# Substitutions in a minibinder against a Burkholderia NUDIX hydrolase

Target, a NUDIX hydrolase from Burkholderia: MSRPDPSDFPVRAVPLAPLTKERATIVCHRNGRVLLVARRQALRWTLPGGMIRRGESALDAAHRELQEETGLVGLDLAYFFYVDGSAKRHHVFVAKLPPAKHARAGREIALCRWVRLDAVSHWPTSAPTQRIARQIATLCEQHVGACVALSSLRASR

Starting binder, 66 residues: MKKEDKELIRSIVKYAVKEYGLDLKNEDDYIRVYNFAFALYWLMNPDVDLGELDKEVIKQADEVAQ

The two are predicted to dock like this:
């Protein structure tokens, strides 16, 4: 079964204000760490991502933003979930960074950093990034602590 | 794929159904459960073969739907 195009998700029936913006956000992970980026002179780190363009699927936006911000191309992306902020919907994807690939700061990005998933809240990160990282960390903890680089087989429960 | 891995995937499928009130007999809900389980398991087990994961998530979702 191929992954659904996020454009197939239901549109809000009655928004308080028009939701004119949807974003693709990517959790690139390796060894229990996730990739954060910071724009020039930005005070806060974010997960890679950006606005979905007119006529662009969320999946295509995720690939484009990764290439633009980090130079990463050709990653497998899995759609995870969406979260709604006050005026934007964030479509969250997961990607694994293979050992042979390296993130590089793109033209608008000053820095790329790898941060432990459970430490993201200790970095000066944007509110959406904190919310997404915290939700994912909670999910990983709820389903047996295999989120960090060490996957442990628990004796059958 | 090991028995423990299959059981983990099944528990994630059941979690998504229960937590988000999804109906696996509804096509859109099935896709949402599939996506959630695939992505969460892959995040937790980054070296899994994605072809095997795809097949196992489908199998577990279908079994839970019955």
């Amino acid at each position: 079964m191929s992954r659904p195009d996020p454009s197939d998700f239901p549109v809000r029936a009655v928004p308080l204000a028009p939701l004119t913006k949807e974003r693709a956000t990517i959790v690139c992970h390796r060894n229990g760490r996730v990739l954060l980026v910071a724009r020039r002179q930005a005070l806060r780190w974010t997960l890679p991502g950006g606005m979905i363009r007119r006529g662009e699927s969320a999946l295509d936006a995720a690939h484009r933003e990764l290439q633009e911000e980090t130079g990463l191309v050709g990653l497998d992306l899995a759609y995870f979930f969406y979260v709604d902020g006050s005026a934007k919907r964030h479509h969250v994807f997961v990607a694994k960074l293979p050992p042979a690939k390296h993130a590089r700061a793109g033209r608008e990005i000053a820095l790329c950093r790898w941060v432990r998933l459970d430490a993201v809240s200790h970095w000066p990160t944007s509110a959406p990034t904190q919310r997404i990282a915290r939700q994912i960390a909670t999910l990983c903890e709820q389903h047996v602590g295999a989120c960090v680089a060490l996957s442990s087989l628990r004796a059958s429960r | 794929m090991k028995k423990e891995d299959k059981e983990l995937i099944r528990s994630i499928v059941k979690y998504a159904v229960k937590e988000y009130g999804l109906d696996l007999k509804n096509e859109d809900d099935y896709i949402r459960v599939y996506n959630f389980a695939f992505a969460l398991y892959w995040l937790m087990n980054p070296d899994v073969d994605l072809g095997e994961l795809d097949k196992e998530v489908i199998k577990q979702a279908d079994e839970v739907a019955q």

The site combines target strands, bearing His29, Ala78, Tyr79, Phe80, Val94 and Lys96, with a helical surface bearing Leu139, Cys140 and His143. Asp76 lies in an adjoining loop. The binder meets this site with its first two helices, the loop after helix 2 and the start of helix 3.

Nothing here has been measured: all structures and effects on binding are model predictions. Each mutant is made from, and compared with, the best design so far, called the incumbent.

## 1. Positions 35 and 38

In binder helix 2, asparagine 35 goes to phenylalanine and phenylalanine 38 to glutamate. Asn35 rests against target Tyr79, and Phe38 against Arg3 and Ala78.

Predicted affinity is much lower, and the starting design stays. Phe35 turns to target Pro4, Asp5, Pro6 and Phe9, while Glu38 pairs with Arg3. Farther away, the binder's Asp47 loses its salt bridge to target Lys96. Giving up contacts on the strands may be the cost, but neither substitution is tested alone.

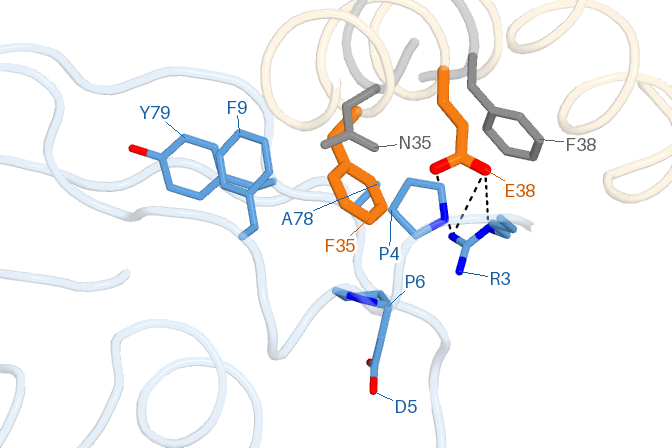
Asparagine 35 to phenylalanine and phenylalanine 38 to glutamate near target Arg3, Ala78 and Tyr79, with old side chains gray, new ones orange and target residues blue. In every panel, a dashed line is a polar contact in that particular model; only those that persist from model to model count as bonds in the text.

## 2. Positions 36 and 58

This mutant changes phenylalanine 36 to alanine and isoleucine 58 to methionine. Phe36, in helix 2, lies against target Phe80 and Leu139; Ile58, in helix 3, has no lasting target contact.

The pair is predicted to be strongly deleterious. Ala36 only grazes Phe80, the binder shifts, and its Met44 leaves target His143. Met58 stays off the interface, so losing the ring from a hydrophobic patch is the likelier cause.

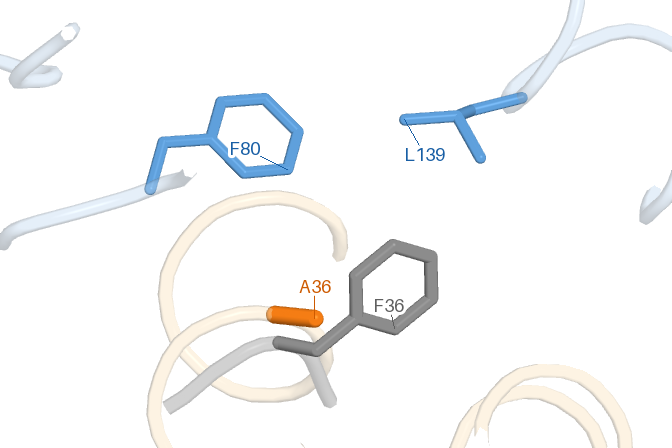
Phenylalanine 36 to alanine, with target Phe80 and Leu139.

## 3. Positions 31 and 39

Helix 2 receives isoleucine 31 to leucine and alanine 39 to lysine. Ile31 does not steadily touch the target, whereas Ala39 sits against target Phe80.

The mutant comes out far behind in the prediction, with no reliable placement on the target. The conservative change at 31 is the lesser suspect: lysine probably forces a long, charged chain into a tight nonpolar space.

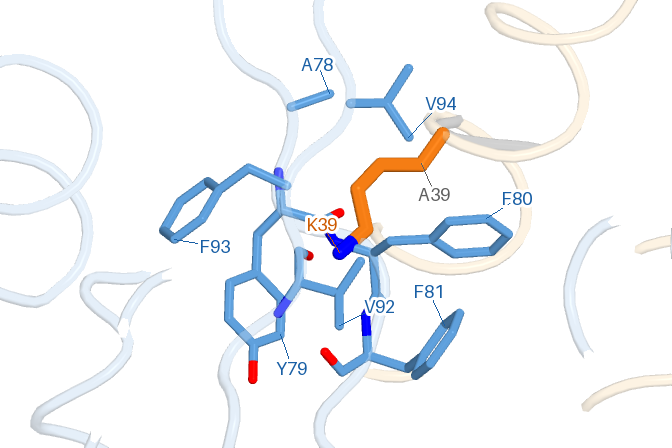
Alanine 39 to lysine, laid onto the earlier design's pose, near target Ala78, Phe80 and Val94.

## 4. Position 39

Now alanine 39 goes to tyrosine alone, replacing the methyl group that meets target Phe80 with an aromatic ring.

Predicted affinity falls steeply. Tyr39 reaches target Ala78, Phe80 and Val94, and new hydrogen bonds appear elsewhere. However, the binder moves: its Phe36 loses Phe80, Phe38 loses Ala78 and Trp42 loses Asp76. Together with the lysine mutant, this suggests that a small residue at 39 lets its neighbours reach the target.

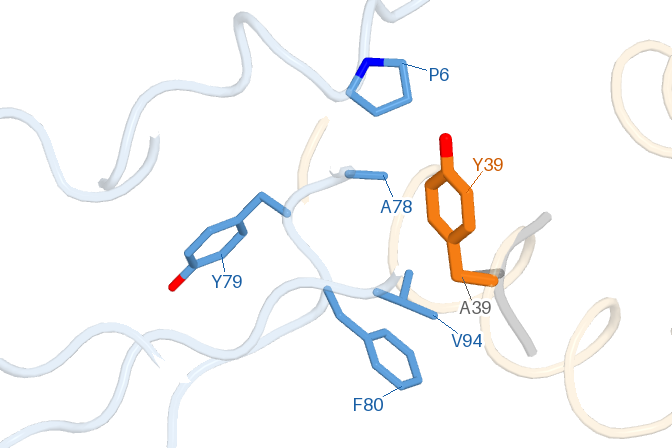
Alanine 39 to tyrosine, with target Ala78, Phe80 and Val94.

## 5. Position 46

The substitution is proline 46 to leucine, in the loop after helix 2. Pro46 contacts target His29 and Lys96 and makes a backbone hydrogen bond to the latter.

Leucine is predicted to be deleterious. It keeps all these interactions, though the binder shifts, so the contacts do not explain the loss. Proline's rigidity may help set the loop's shape.

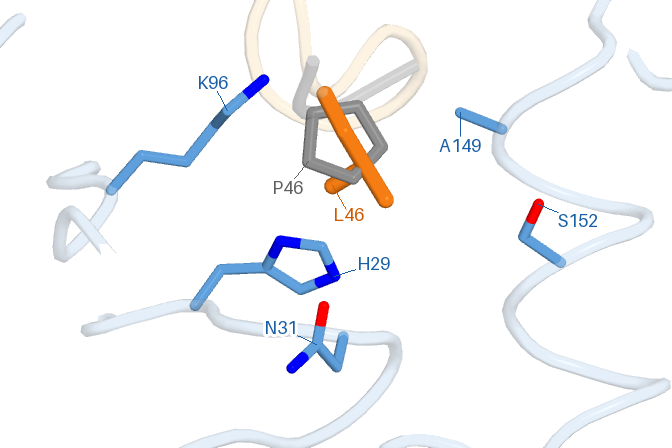
Proline 46 to leucine, with target His29 and Lys96.

## 6. Positions 36 and 44

Here phenylalanine 36 goes to histidine and methionine 44 to histidine, both in helix 2. Phe36 covers target Phe80 and Leu139, and Met44 touches Cys140 and His143.

In the prediction this mutant falls far behind, and its position on the target is uncertain. Polar imidazole rings are plausibly poor replacements at two hydrophobic contacts, although their separate costs are unknown.

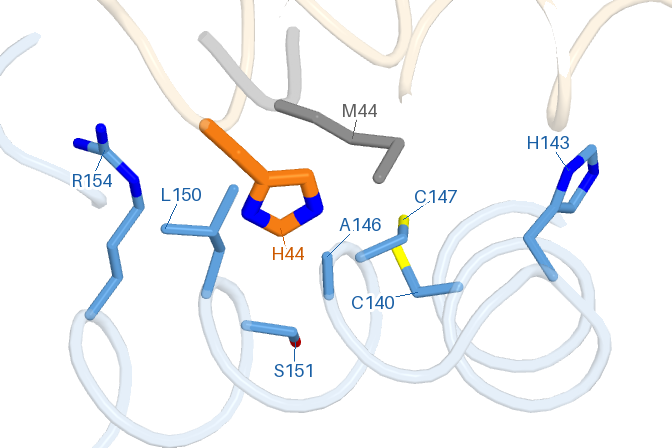
Methionine 44 to histidine, near target Cys140, His143 and Cys147.

## 7. Positions 36 and 50

This mutant combines phenylalanine 36 to tyrosine with leucine 50 to methionine. Phe36 meets target Phe80 and Leu139, while Leu50, in helix 3, lies against Asp76.

Predicted affinity is lower, so the starting design is still the incumbent. Tyr36 keeps both partners, and Met50 adds target Phe9 to Asp76 as the binder shifts. The contacts offer no clear explanation; the added hydroxyl may sit poorly in the nonpolar patch.

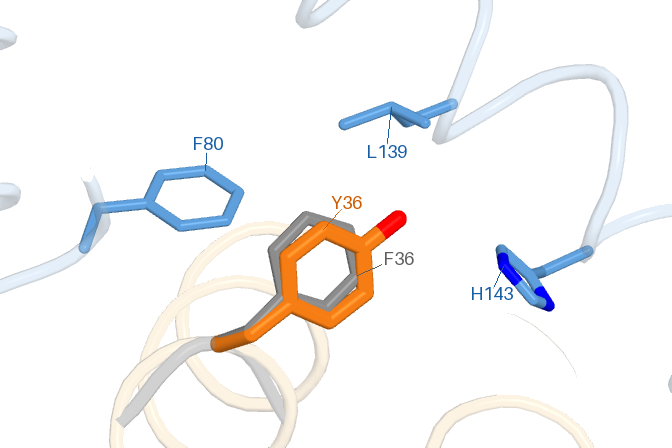
Phenylalanine 36 to tyrosine, with the old binder laid onto the new pose, near target Phe80 and Leu139.

## 8. Position 43

Next comes leucine 43 to phenylalanine, in helix 2. Leu43 touches target His29, Val94 and Cys140, where the strands meet the helical surface.

The substitution is predicted to be beneficial, and this mutant becomes the incumbent. The binder settles differently, and Phe43 extends to target Val34, Leu117 and Ile136 while retaining His29 and Cys140. The larger ring apparently fills a hydrophobic recess more completely.

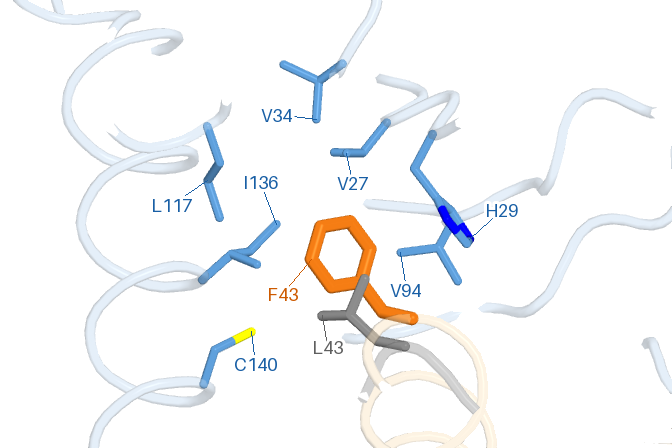
Leucine 43 to phenylalanine, among target His29, Val34, Val94, Leu117, Ile136 and Cys140.

## 9. Positions 35 and 50

The substitutions are asparagine 35 to histidine and leucine 50 to lysine. In the incumbent, Asn35 contacts target Tyr79, and Leu50 contacts Phe9 and Asp76.

This mutant comes out ahead in the prediction, and both substitutions are carried forward. His35 keeps Tyr79 and adds target Pro6, while Lys50 forms a salt bridge with Asp76. The binder's Arg32 also reaches target Tyr82, and its Tyr20 hydrogen-bonds to Gln135. A positive charge should suit an aspartate better than leucine does, but the credit cannot be divided.

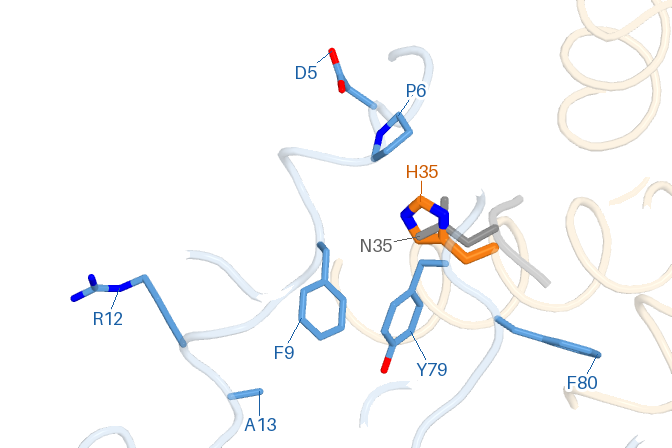
Asparagine 35 to histidine, near target Pro6 and Tyr79.

## 10. Positions 20 and 40

This mutant takes tyrosine 20 to glutamate and leucine 40 to valine. Tyr20, in helix 1, hydrogen-bonds to target Gln135; Leu40, in helix 2, lies against Phe80, Leu139 and His143.

A large predicted loss follows, with no dependable binding arrangement, and neither is kept. Valine is shorter and less favorable in a helix, so it may leave a gap. The new charge at 20 could also contribute.

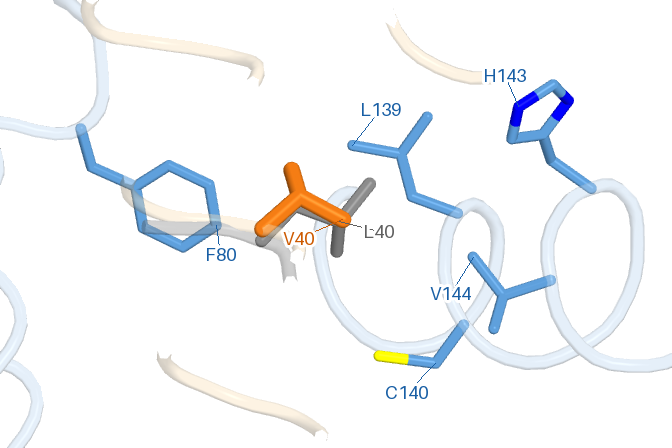
Leucine 40 to valine, with target Phe80, Leu139 and His143.

## 11. Positions 15 and 43

Here tyrosine 15 goes to threonine and phenylalanine 43 to leucine, its original identity. Tyr15, in helix 1, rests on target Leu139 and His143. Phe43 touches His29, Val94, Leu117, Ile136 and Cys140.

Predicted affinity is higher, making this the new incumbent. Thr15 and the binder's Ser11 both hydrogen-bond to His143, while Leu43 touches only His29 and Val94. Since leucine trailed phenylalanine in mutant 8, threonine is the likelier source of the gain, perhaps by letting helix 1 meet the imidazole with hydroxyl groups. It is never tested alone, however.

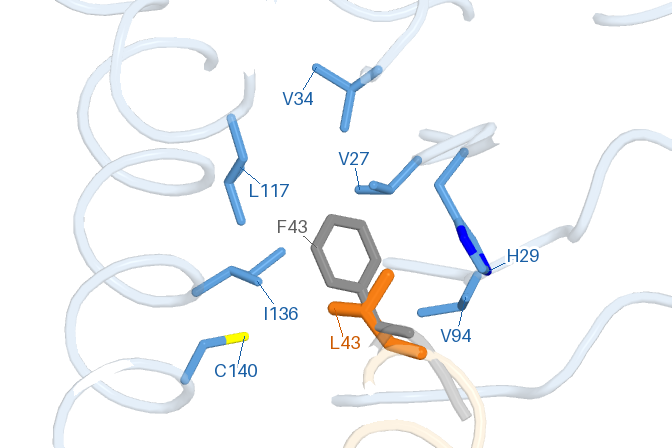
Phenylalanine 43 to leucine, among target His29, Val94, Leu117, Ile136 and Cys140.

## 12. Positions 8 and 40

The pair is leucine 8 to isoleucine and leucine 40 to methionine. Leu8, in helix 1, touches target His143 and Ala146; Leu40 now touches Phe80 and Leu139.

Together they are predicted to be deleterious, and the incumbent stands. Met40 adds target Ile136, but Ile8 no longer reaches His143, and the binder's Thr15 loses its hydrogen bond to it. A looser fit around this histidine may outweigh the added hydrophobic contact.

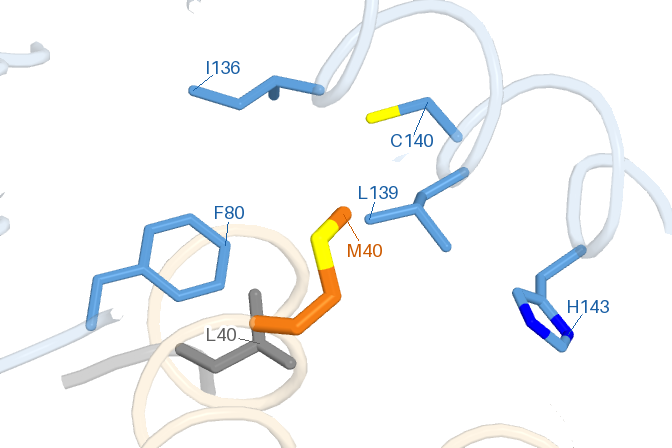
Leucine 40 to methionine, with target Phe80, Ile136 and Leu139.

## 13. Positions 32 and 44

In helix 2, arginine 32 goes to histidine and methionine 44 to histidine. Arg32 lies along target Tyr82 and hydrogen-bonds to it. Met44 contacts Cys140, His143 and Cys147.

Predicted affinity drops sharply, and the binder cannot be placed with confidence. Histidine 44 also appears in mutant 6, suggesting that this surface prefers a flexible nonpolar chain, but both mutants carry a second substitution.

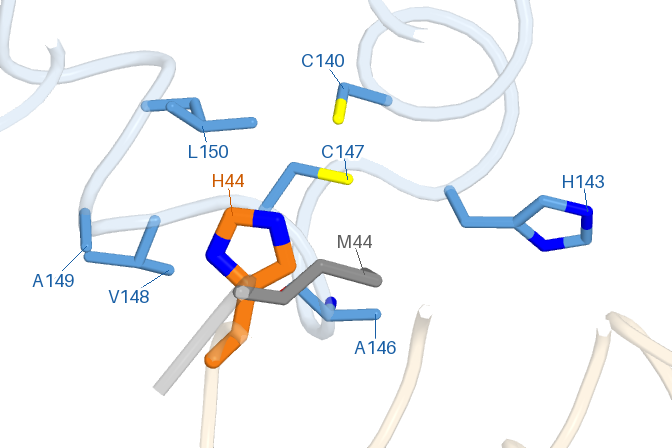
Methionine 44 to histidine, near target Cys140, His143 and Cys147.

## 14. Position 62

This mutant changes aspartate 62 to asparagine, at a helix 3 position with no persistent target contact.

The substitution is predicted to be neutral and is not kept. Asn62 also stays clear of the target, which probably explains why the charge matters little. A new contact between binder Leu8 and target Cys147 brings no evident gain.

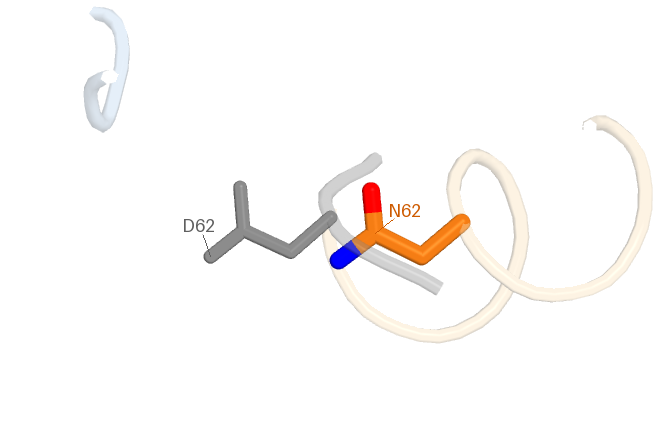
Aspartate 62 to asparagine, with no target residue close enough to draw.

## 15. Position 32

The charge is reversed by arginine 32 to glutamate, replacing the side chain that touches and hydrogen-bonds to target Tyr82.

The mutant comes out behind in the prediction. Glu32 turns to target Pro10 and Arg12, forming a salt bridge with the latter, and binder Leu8 loses Ala146. The new ion pair apparently fails to make up for leaving Tyr82, which the shorter histidine in mutant 13 may also struggle to reach.

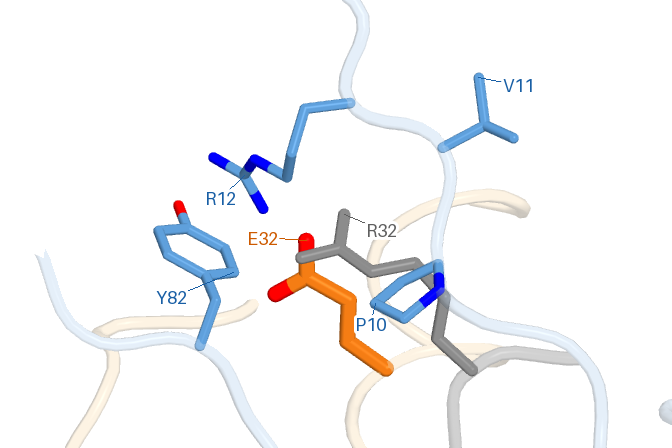
Arginine 32 to glutamate, with target Pro10, Arg12 and Tyr82.

## 16. Position 55

In helix 3, lysine 55 goes to alanine. The lysine has no regular partner on the target.

Predicted affinity is essentially unchanged, and the incumbent stays. Ala55 makes no steady contact either, consistent with a position outside the interface.

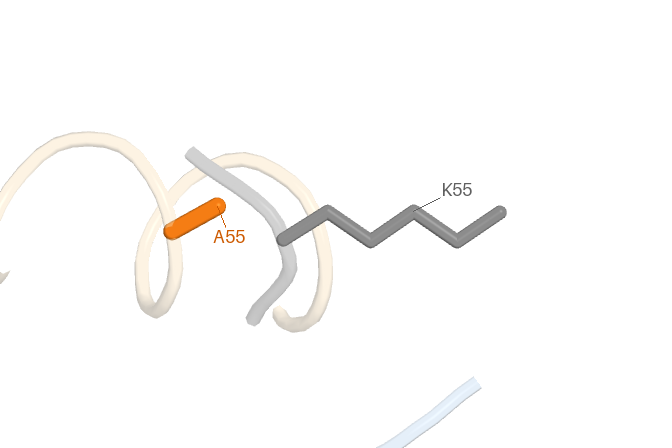
Lysine 55 to alanine, with no target residue near enough to show.

## The best design and what the target favors

Mutant 11 is the best design, with predicted affinity far above the start and a confidently modelled interface. It carries tyrosine 15 to threonine, asparagine 35 to histidine and leucine 50 to lysine.

Its sequence: MKKEDKELIRSIVKTAVKEYGLDLKNEDDYIRVYHFAFALYWLMNPDVDKGELDKEVIKQADEVAQ

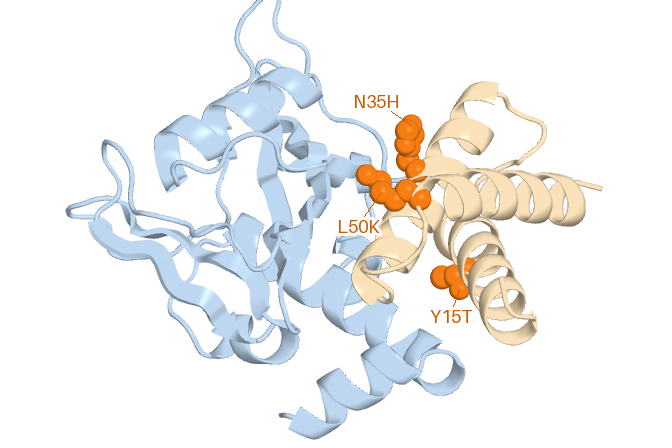
The final complex, with the target pale blue, the binder pale orange and side chains that differ from the start as orange spheres.

The predictions favor a hydrophobic face on binder helix 2: Phe36 and Leu40 over target Phe80 and Leu139, a small Ala39 against Phe80, and Met44 beside Cys140 and His143. Position 43 accommodates leucine or phenylalanine near target His29 and Val94. Binder Phe38 and Trp42 cover the strands around Ala78, though Trp42 is never varied.

Around this core, the favored design offers target His143 the hydroxyls of Ser11 and Thr15, alongside nonpolar Leu8 and Ile12. It places Arg32 at target Tyr82, His35 at Tyr79 and Lys50 at Asp76, with Pro46 and Asp47 holding target Lys96.

The predictions argue against bulk at 39, glutamate at 32 and leucine at 46. Less certainly, because the evidence comes from paired substitutions, they disfavor smaller or more polar residues at 36, valine or methionine at 40, and histidine at 44. Above all, they discourage gaining a new contact by displacing those already in place.